# Side-chain replacements in a nanobody against a freshwater metagenome protein

The target is an unannotated protein from a freshwater metagenome, and the sequence may cover just one of its domains.

Target sequence: MAPVQVRGIPVAEAFEPYLLDLVKKFKKAGIRADIDTSDDRMQKKIRNAQLEKIPYMMIVGEDDQKAGTVSFRYRNGDQKNGINVDQAIEEILLAIKNRTQI

Starting nanobody: EVQLVESGGGLVQAGGSLGLSCSASGLTDDIYYMGWYRQAPGKQREFVARIFDIGDIFYADTVKGRFTISRDNAKNTVYLQMNSLKPEDTAVYYCSSQLFSGRQYWGQGTLVTVSS

This is the structural model for those sequences.
Amino acid sequence: MAPVQVRGIPVAEAFEPYLLDLVKKFKKAGIRADIDTSDDRMQKKIRNAQLEKIPYMMIVGEDDQKAGTVSFRYRNGDQKNGINVDQAIEEILLAIKNRTQI
Amino acid sequence: EVQLVESGGGLVQAGGSLGLSCSASGLTDDIYYMGWYRQAPGKQREFVARIFDIGDIFYADTVKGRFTISRDNAKNTVYLQMNSLKPEDTAVYYCSSQLFSGRQYWGQGTLVTVSS
């Protein structure tokens, strides 16, 4: 079974289109990515992603949308914000290859 | 007002053990994780351990097998048991809590000194 590696979690409906574009880019690069567009509150979406052991939660705000960047919460609680999208893809692909925790 | 209060810091010889605790007050039920960070003189603050709302636990590689984090949910208290201490563990240890919103709170820190 090939579990999801990157989950987009919209903090507001306005950011869904940008998040969907990001998911497409990640999929094209070979990353298993999806988006949680359920009616659930953000806390439940984050909790569900953690229960599913998804290593990367993609959570973007207005600054990311304006700058064309991406932000992550990692399953271990680390965060990286405002990252170049191509760099983020490269870092995630490398981390998946070198899998050292979860 | 949110307050995180650490206790248990002190001086200990290398190879010894020390237990830290952190009590949280003023927090809502929206806690995502509680954890410990440390900062040695001249270095950046670094992650030590986290315990999540759902019970997941993570450690920095430098402390795995020596440190244990635990939580008393009834008291909003997190503990860090530090065994097999080394001089390089000398640092100010900070308690931290993050809410699901991403808002993060910090304690004032407690000094741990490990002598050789």

The site on the target combined a helical face (M42, Q43, I46, R47, Q50, L51) with neighboring strands and a loop (M57 and R73 through Q79). Numbering is sequential along each chain, with no antibody scheme applied. All structures and binding outcomes here were computed, and none was measured.

At the start, the binder's Y32 (CDR1) and F100 (CDR3) lay against the target's helix. CDR2 spanned helix and loop with F52, I54 and F58, while its R50, D53 and D56 formed salt bridges to target D78, R47 and R75, respectively. Each step modified the working design, meaning the best one so far.

## Y32M

Y32M was predicted to be unfavorable for binding. The tyrosine had packed on target I46, whereas methionine rested on Q50 instead. New contacts from binder Y33 and S101 did not compensate, suggesting that a broad ring suited this spot better than a flexible chain.

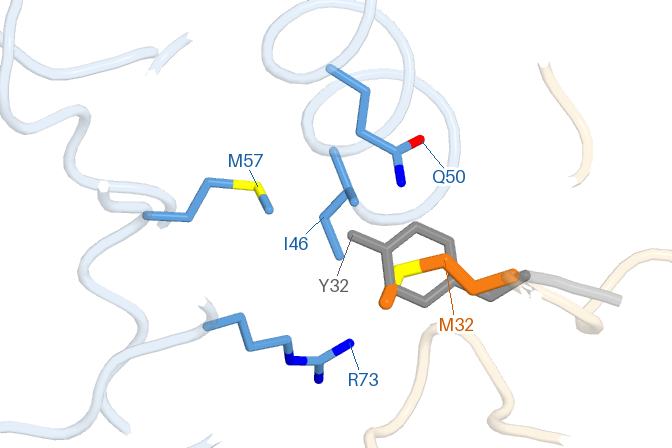
Y32M near target I46, Q50, M57 and R73, with the old side chain gray, the new one orange and target residues blue. Here and below, any dashes link polar atoms that lie close in one sampled model; the text counts only contacts that most of the models share.

## F100E

The computed consequence of F100E was greatly weakened binding. F100 had packed against target Q43, I46 and R47, with a backbone hydrogen bond to R73. The glutamate variant could not be placed reliably. Despite the nearby arginines, a charge was apparently no substitute for the ring.

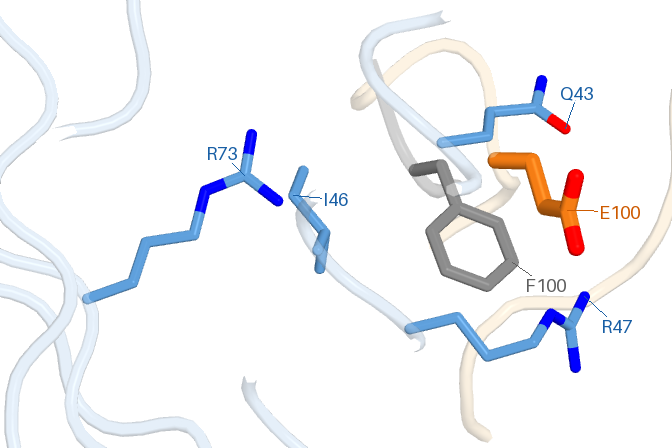
F100E laid onto the earlier pose, beside target Q43, I46, R47 and R73.

## L99I

Introducing L99I in CDR3 raised the predicted affinity, and it was carried forward. Both side chains only grazed target R73, so direct contact did not explain the gain. Binder Y32 now packed on R73 and the S101 backbone hydrogen-bonded to it, so the beta-branched isoleucine may have helped position its neighbors.

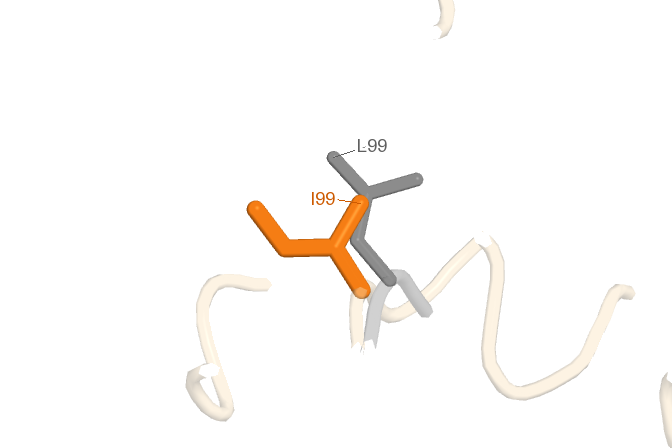
L99I, with no target residue close enough to be drawn.

## D30E and Y32W

With D30E and Y32W together, the binder was expected to bind better, and both entered the working design. D30 had only brushed target Q43, while the longer glutamate formed a salt bridge with R47. W32 kept the tyrosine's packing on I46, Q50 and R73, reached M57, and hydrogen-bonded to Q50. The S101 backbone bond was lost. This step alone could not apportion credit.

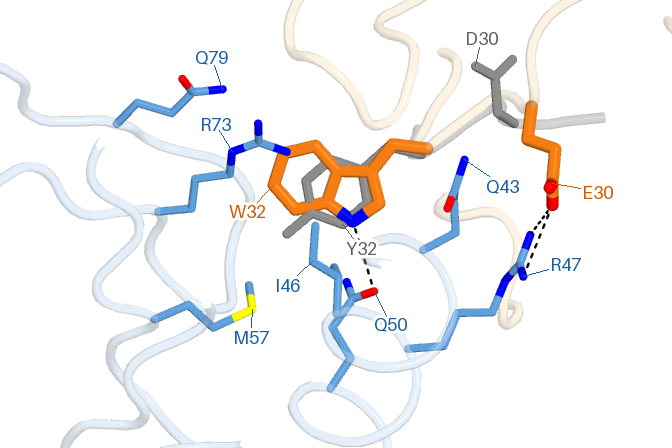
D30E and Y32W among target Q43, I46, R47, Q50, M57, R73 and Q79.

## F100I

The predicted affinity of the F100I variant came out far behind the working design. Isoleucine retained target Q43, I46 and the backbone bond to R73, but no longer reached R47. Being hydrophobic was seemingly not enough without the ring's size and flatness.

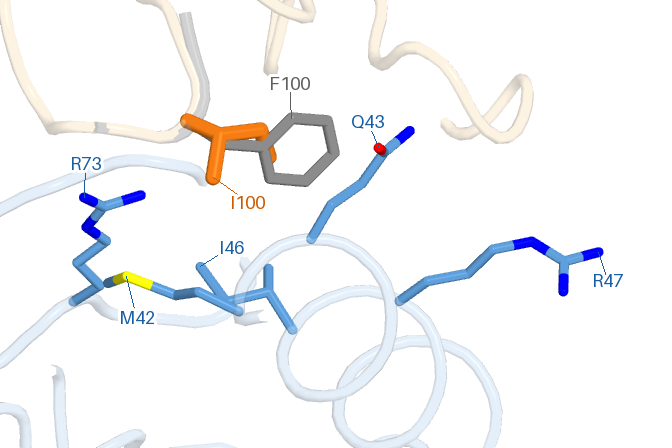
F100I beside target M42, Q43, I46, R47 and R73.

## F58Q

F58Q was flagged as probably much looser than the working design. Phenylalanine had covered target R75 and N76, and glutamine kept only N76. Contacts around G77 also shifted. Aromatic rings pack well along arginine side chains, which may be what went missing.

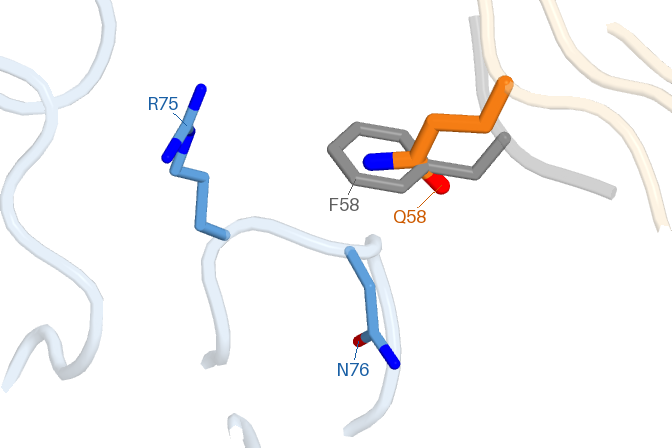
F58Q beside target R75 and N76.

## Y33F and F100I

Y33F combined with F100I was strongly unfavorable in the prediction. In CDR1, F33 packed on target G77, which the tyrosine had hardly touched, while I100 again lost R47. Since F100I was already costly alone, this showed only that Y33F did not rescue it.

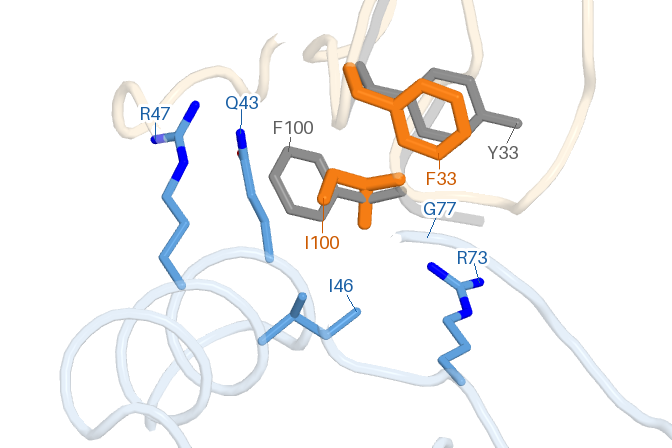
Y33F and F100I with target Q43, I46, R47, R73 and G77.

## E30D

Reverting with E30D left predicted binding essentially preserved, and the working design kept E30. The shorter aspartate gave up the salt bridge to target R47 and merely skimmed Q43 and R47. That bridge therefore looked dispensable, pointing to Y32W as the main source of the earlier paired gain.

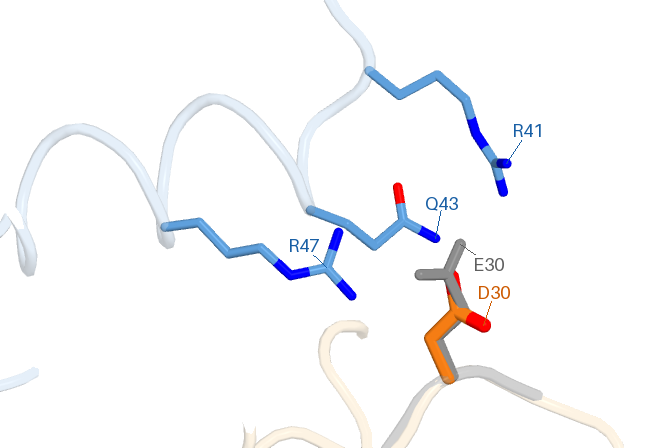
E30D near target R41, Q43 and R47.

## F100R

Introducing F100R sharply lowered the predicted affinity. The ring's packing on the helix gave way to no dependable binding pose. A positive charge near target R47 and R73 could be repulsive, but glutamate had also fared badly, so loss of the ring was the simpler explanation.

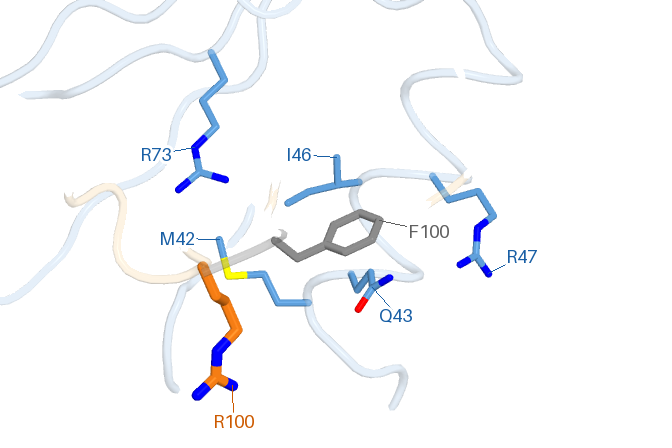
F100R beside target M42, Q43, I46, R47 and R73.

## I54P

With I54P, the binder was expected to bind much worse. Isoleucine had lain across target R47, Q50 and L51. Proline lost R47, and binder W32 stopped packing on Q50. Gains elsewhere in CDR2, including a D56 salt bridge to target R75, did not compensate. Proline probably covered too little helix and may have strained the binder's loop.

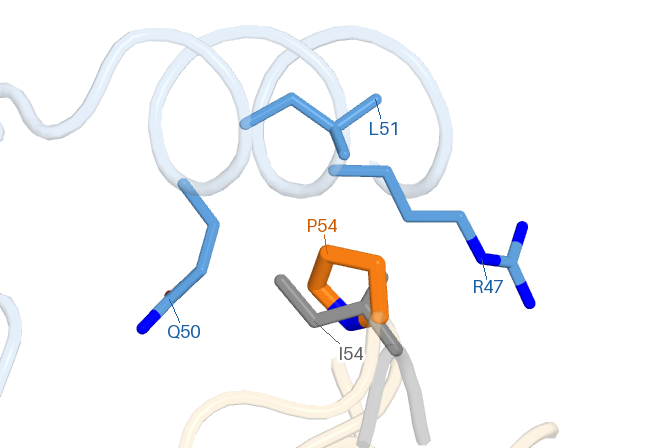
I54P against target R47, Q50 and L51.

## D56G and F100I

The variant carrying D56G and F100I came out far behind in computed affinity. Binder D56 had only grazed target Q50 in the working design, and glycine made no lasting contact. I100 once more fell short of R47. F100I could account for the drop by itself, leaving the effect of D56G unresolved.

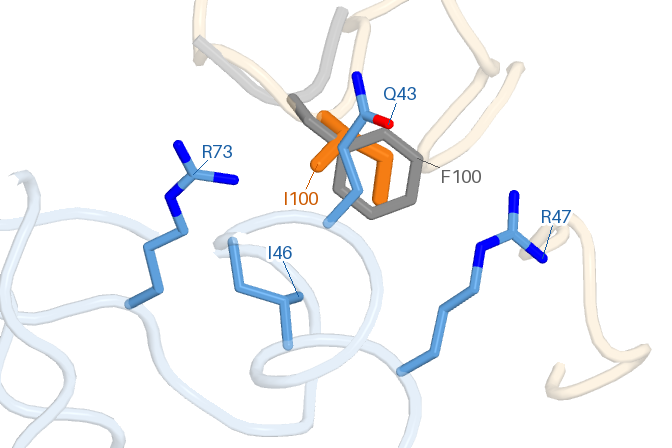
F100I beside target Q43, I46, R47 and R73.

## F100G

F100G was probably far looser than the working design, according to the prediction. Glycine kept the backbone bond to target R73 but lost all packing on Q43, I46 and R47. Binder E30 also lost its salt bridge, and W32 its packing on Q50. The backbone bond apparently could not stand in for the side chain.

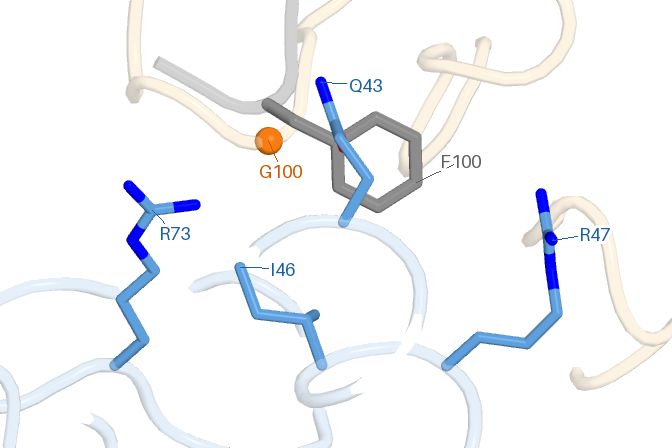
F100G near target Q43, I46, R47 and R73.

## I54W

I54W was predicted to be favorable and joined the working design. Tryptophan met the same target residues as isoleucine, R47, Q50 and L51, presumably covering them more fully. Binder W32 gained packing on G77 and Q79. Meanwhile E30 and F100 both lost contact with R47, so reaching that arginine was unlikely to be the whole of F100's value.

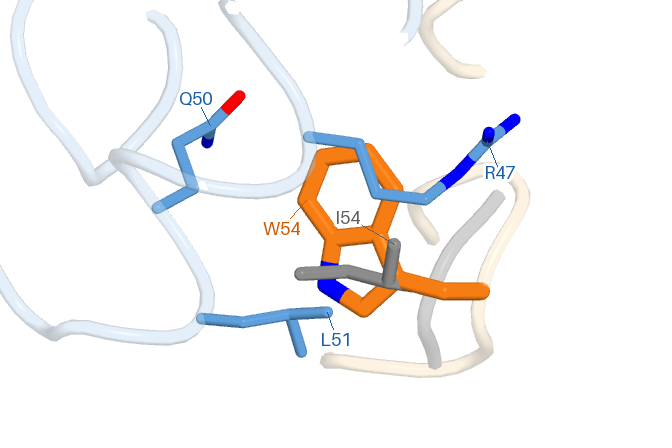
I54W against target R47, Q50 and L51.

## F52Y

The modelled consequence of F52Y was severely weakened binding. F52 had sat against target N76 and G77, and adding just a hydroxyl left no trustworthy pose. Glycine allows a ring to approach the backbone closely, so there may have been no room or hydrogen-bond partner for that hydroxyl.

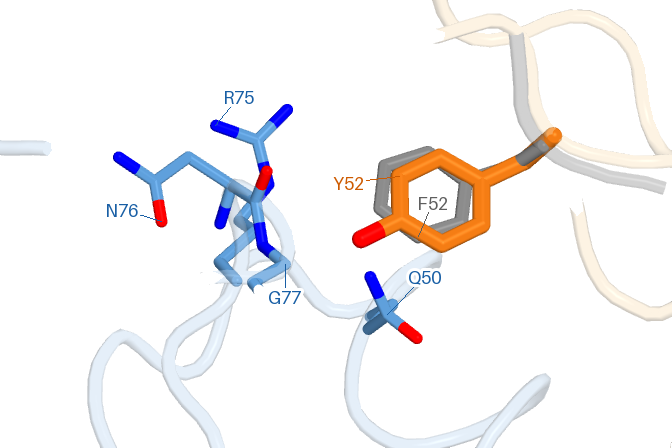
F52Y laid onto the earlier pose, near target Q50, R75, N76 and G77.

## S101K

Introducing S101K in CDR3 lowered the predicted affinity. Serine had scarcely touched target R73, whereas lysine reached V11 and M42. Binder W32 gained M57 but stopped packing on I46 and Q50, and E30 lost its packing on Q43. The long side chain seemed to win peripheral contacts at the expense of central ones.

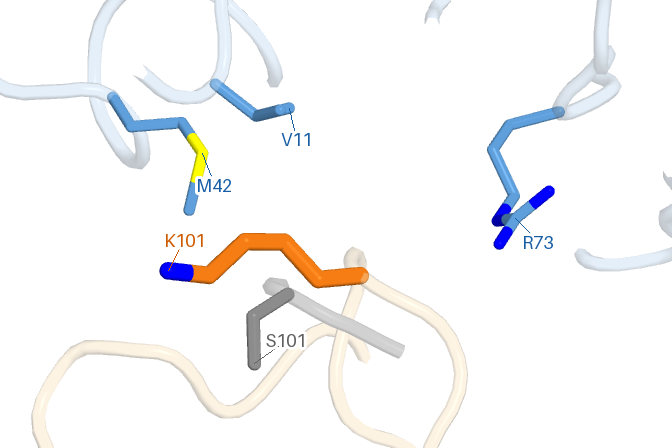
S101K with target V11, M42 and R73, the old binder laid onto the new pose.

## F58L

With F58L, the binder was expected to bind worse, though the drop was smaller than with F58Q. Leucine likewise kept target N76 and lost R75, and binder Q98 lost its hydrogen bond to Q79. A nonpolar side chain perhaps replaced part of the ring's contribution.

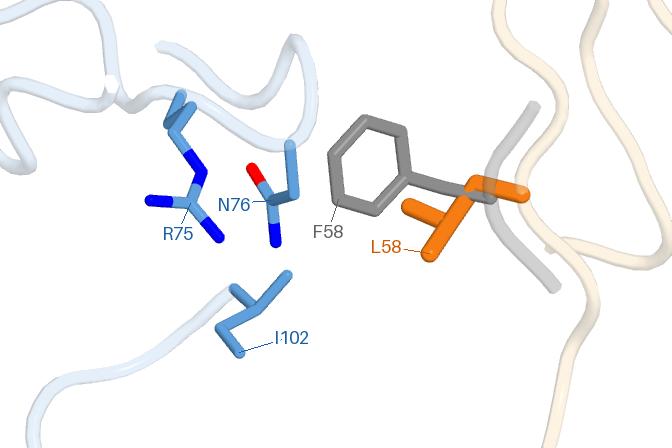
F58L near target R75, N76 and I102.

## F52Q

The predicted affinity of the F52Q variant came out far behind. With the ring that had packed on target N76 and G77 removed, the complex could not be modelled with confidence. Together with F52Y, this suggested a close-fitting spot intolerant of polar groups.

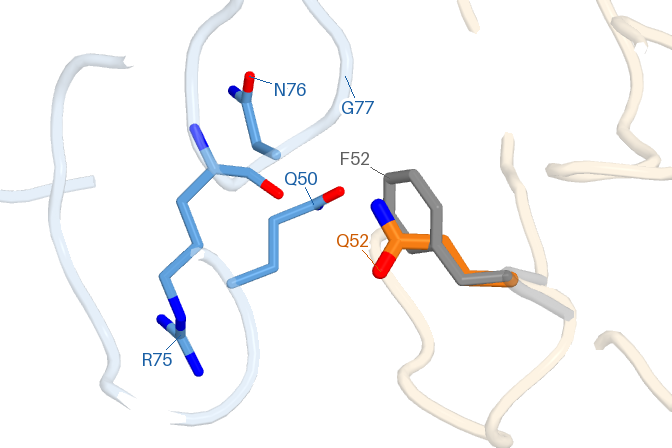
F52Q laid onto the earlier pose, near target Q50, R75, N76 and G77.

## The resulting design and what the target wants

The best design carried D30E, Y32W, I54W and L99I. It was predicted to bind far better than the starting nanobody, with a confidently modelled interface.

Final sequence: EVQLVESGGGLVQAGGSLGLSCSASGLTDEIWYMGWYRQAPGKQREFVARIFDWGDIFYADTVKGRFTISRDNAKNTVYLQMNSLKPEDTAVYYCSSQIFSGRQYWGQGTLVTVSS

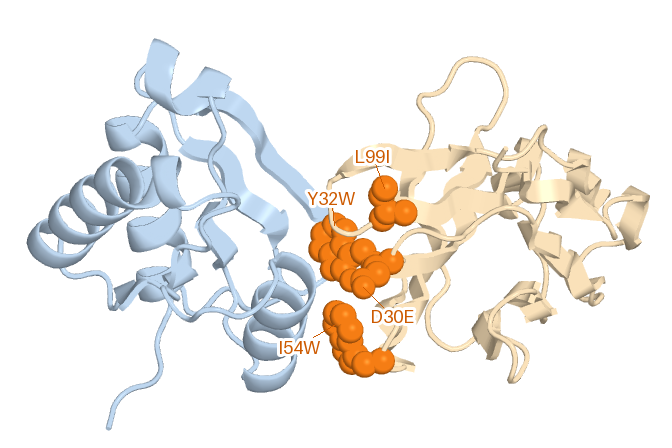
The whole final complex, with the target pale blue, the binder pale orange and side chains that differ from the start as orange spheres.

The predictions favored broad aromatic side chains on this polar, arginine-rich site. Tryptophan was preferred at binder position 32, spanning target I46, Q50 and the strands, and at 54, over R47, Q50 and L51. Phenylalanine was preferred at 100 against Q43 and I46, at 52 against N76 and G77, and at 58 against R75 and N76. Isoleucine at 99 seemed to help indirectly, while position 30 accepted either acidic residue.

The binder's R50, D53 and Q98 supplied polar contacts to target D78, R47 and Q79, respectively, but were never varied, so their importance remained untested. The predictions argued against smaller or charged residues at 100, polar groups at 52, giving up the ring at 32 or 58, proline at 54 and lysine at 101.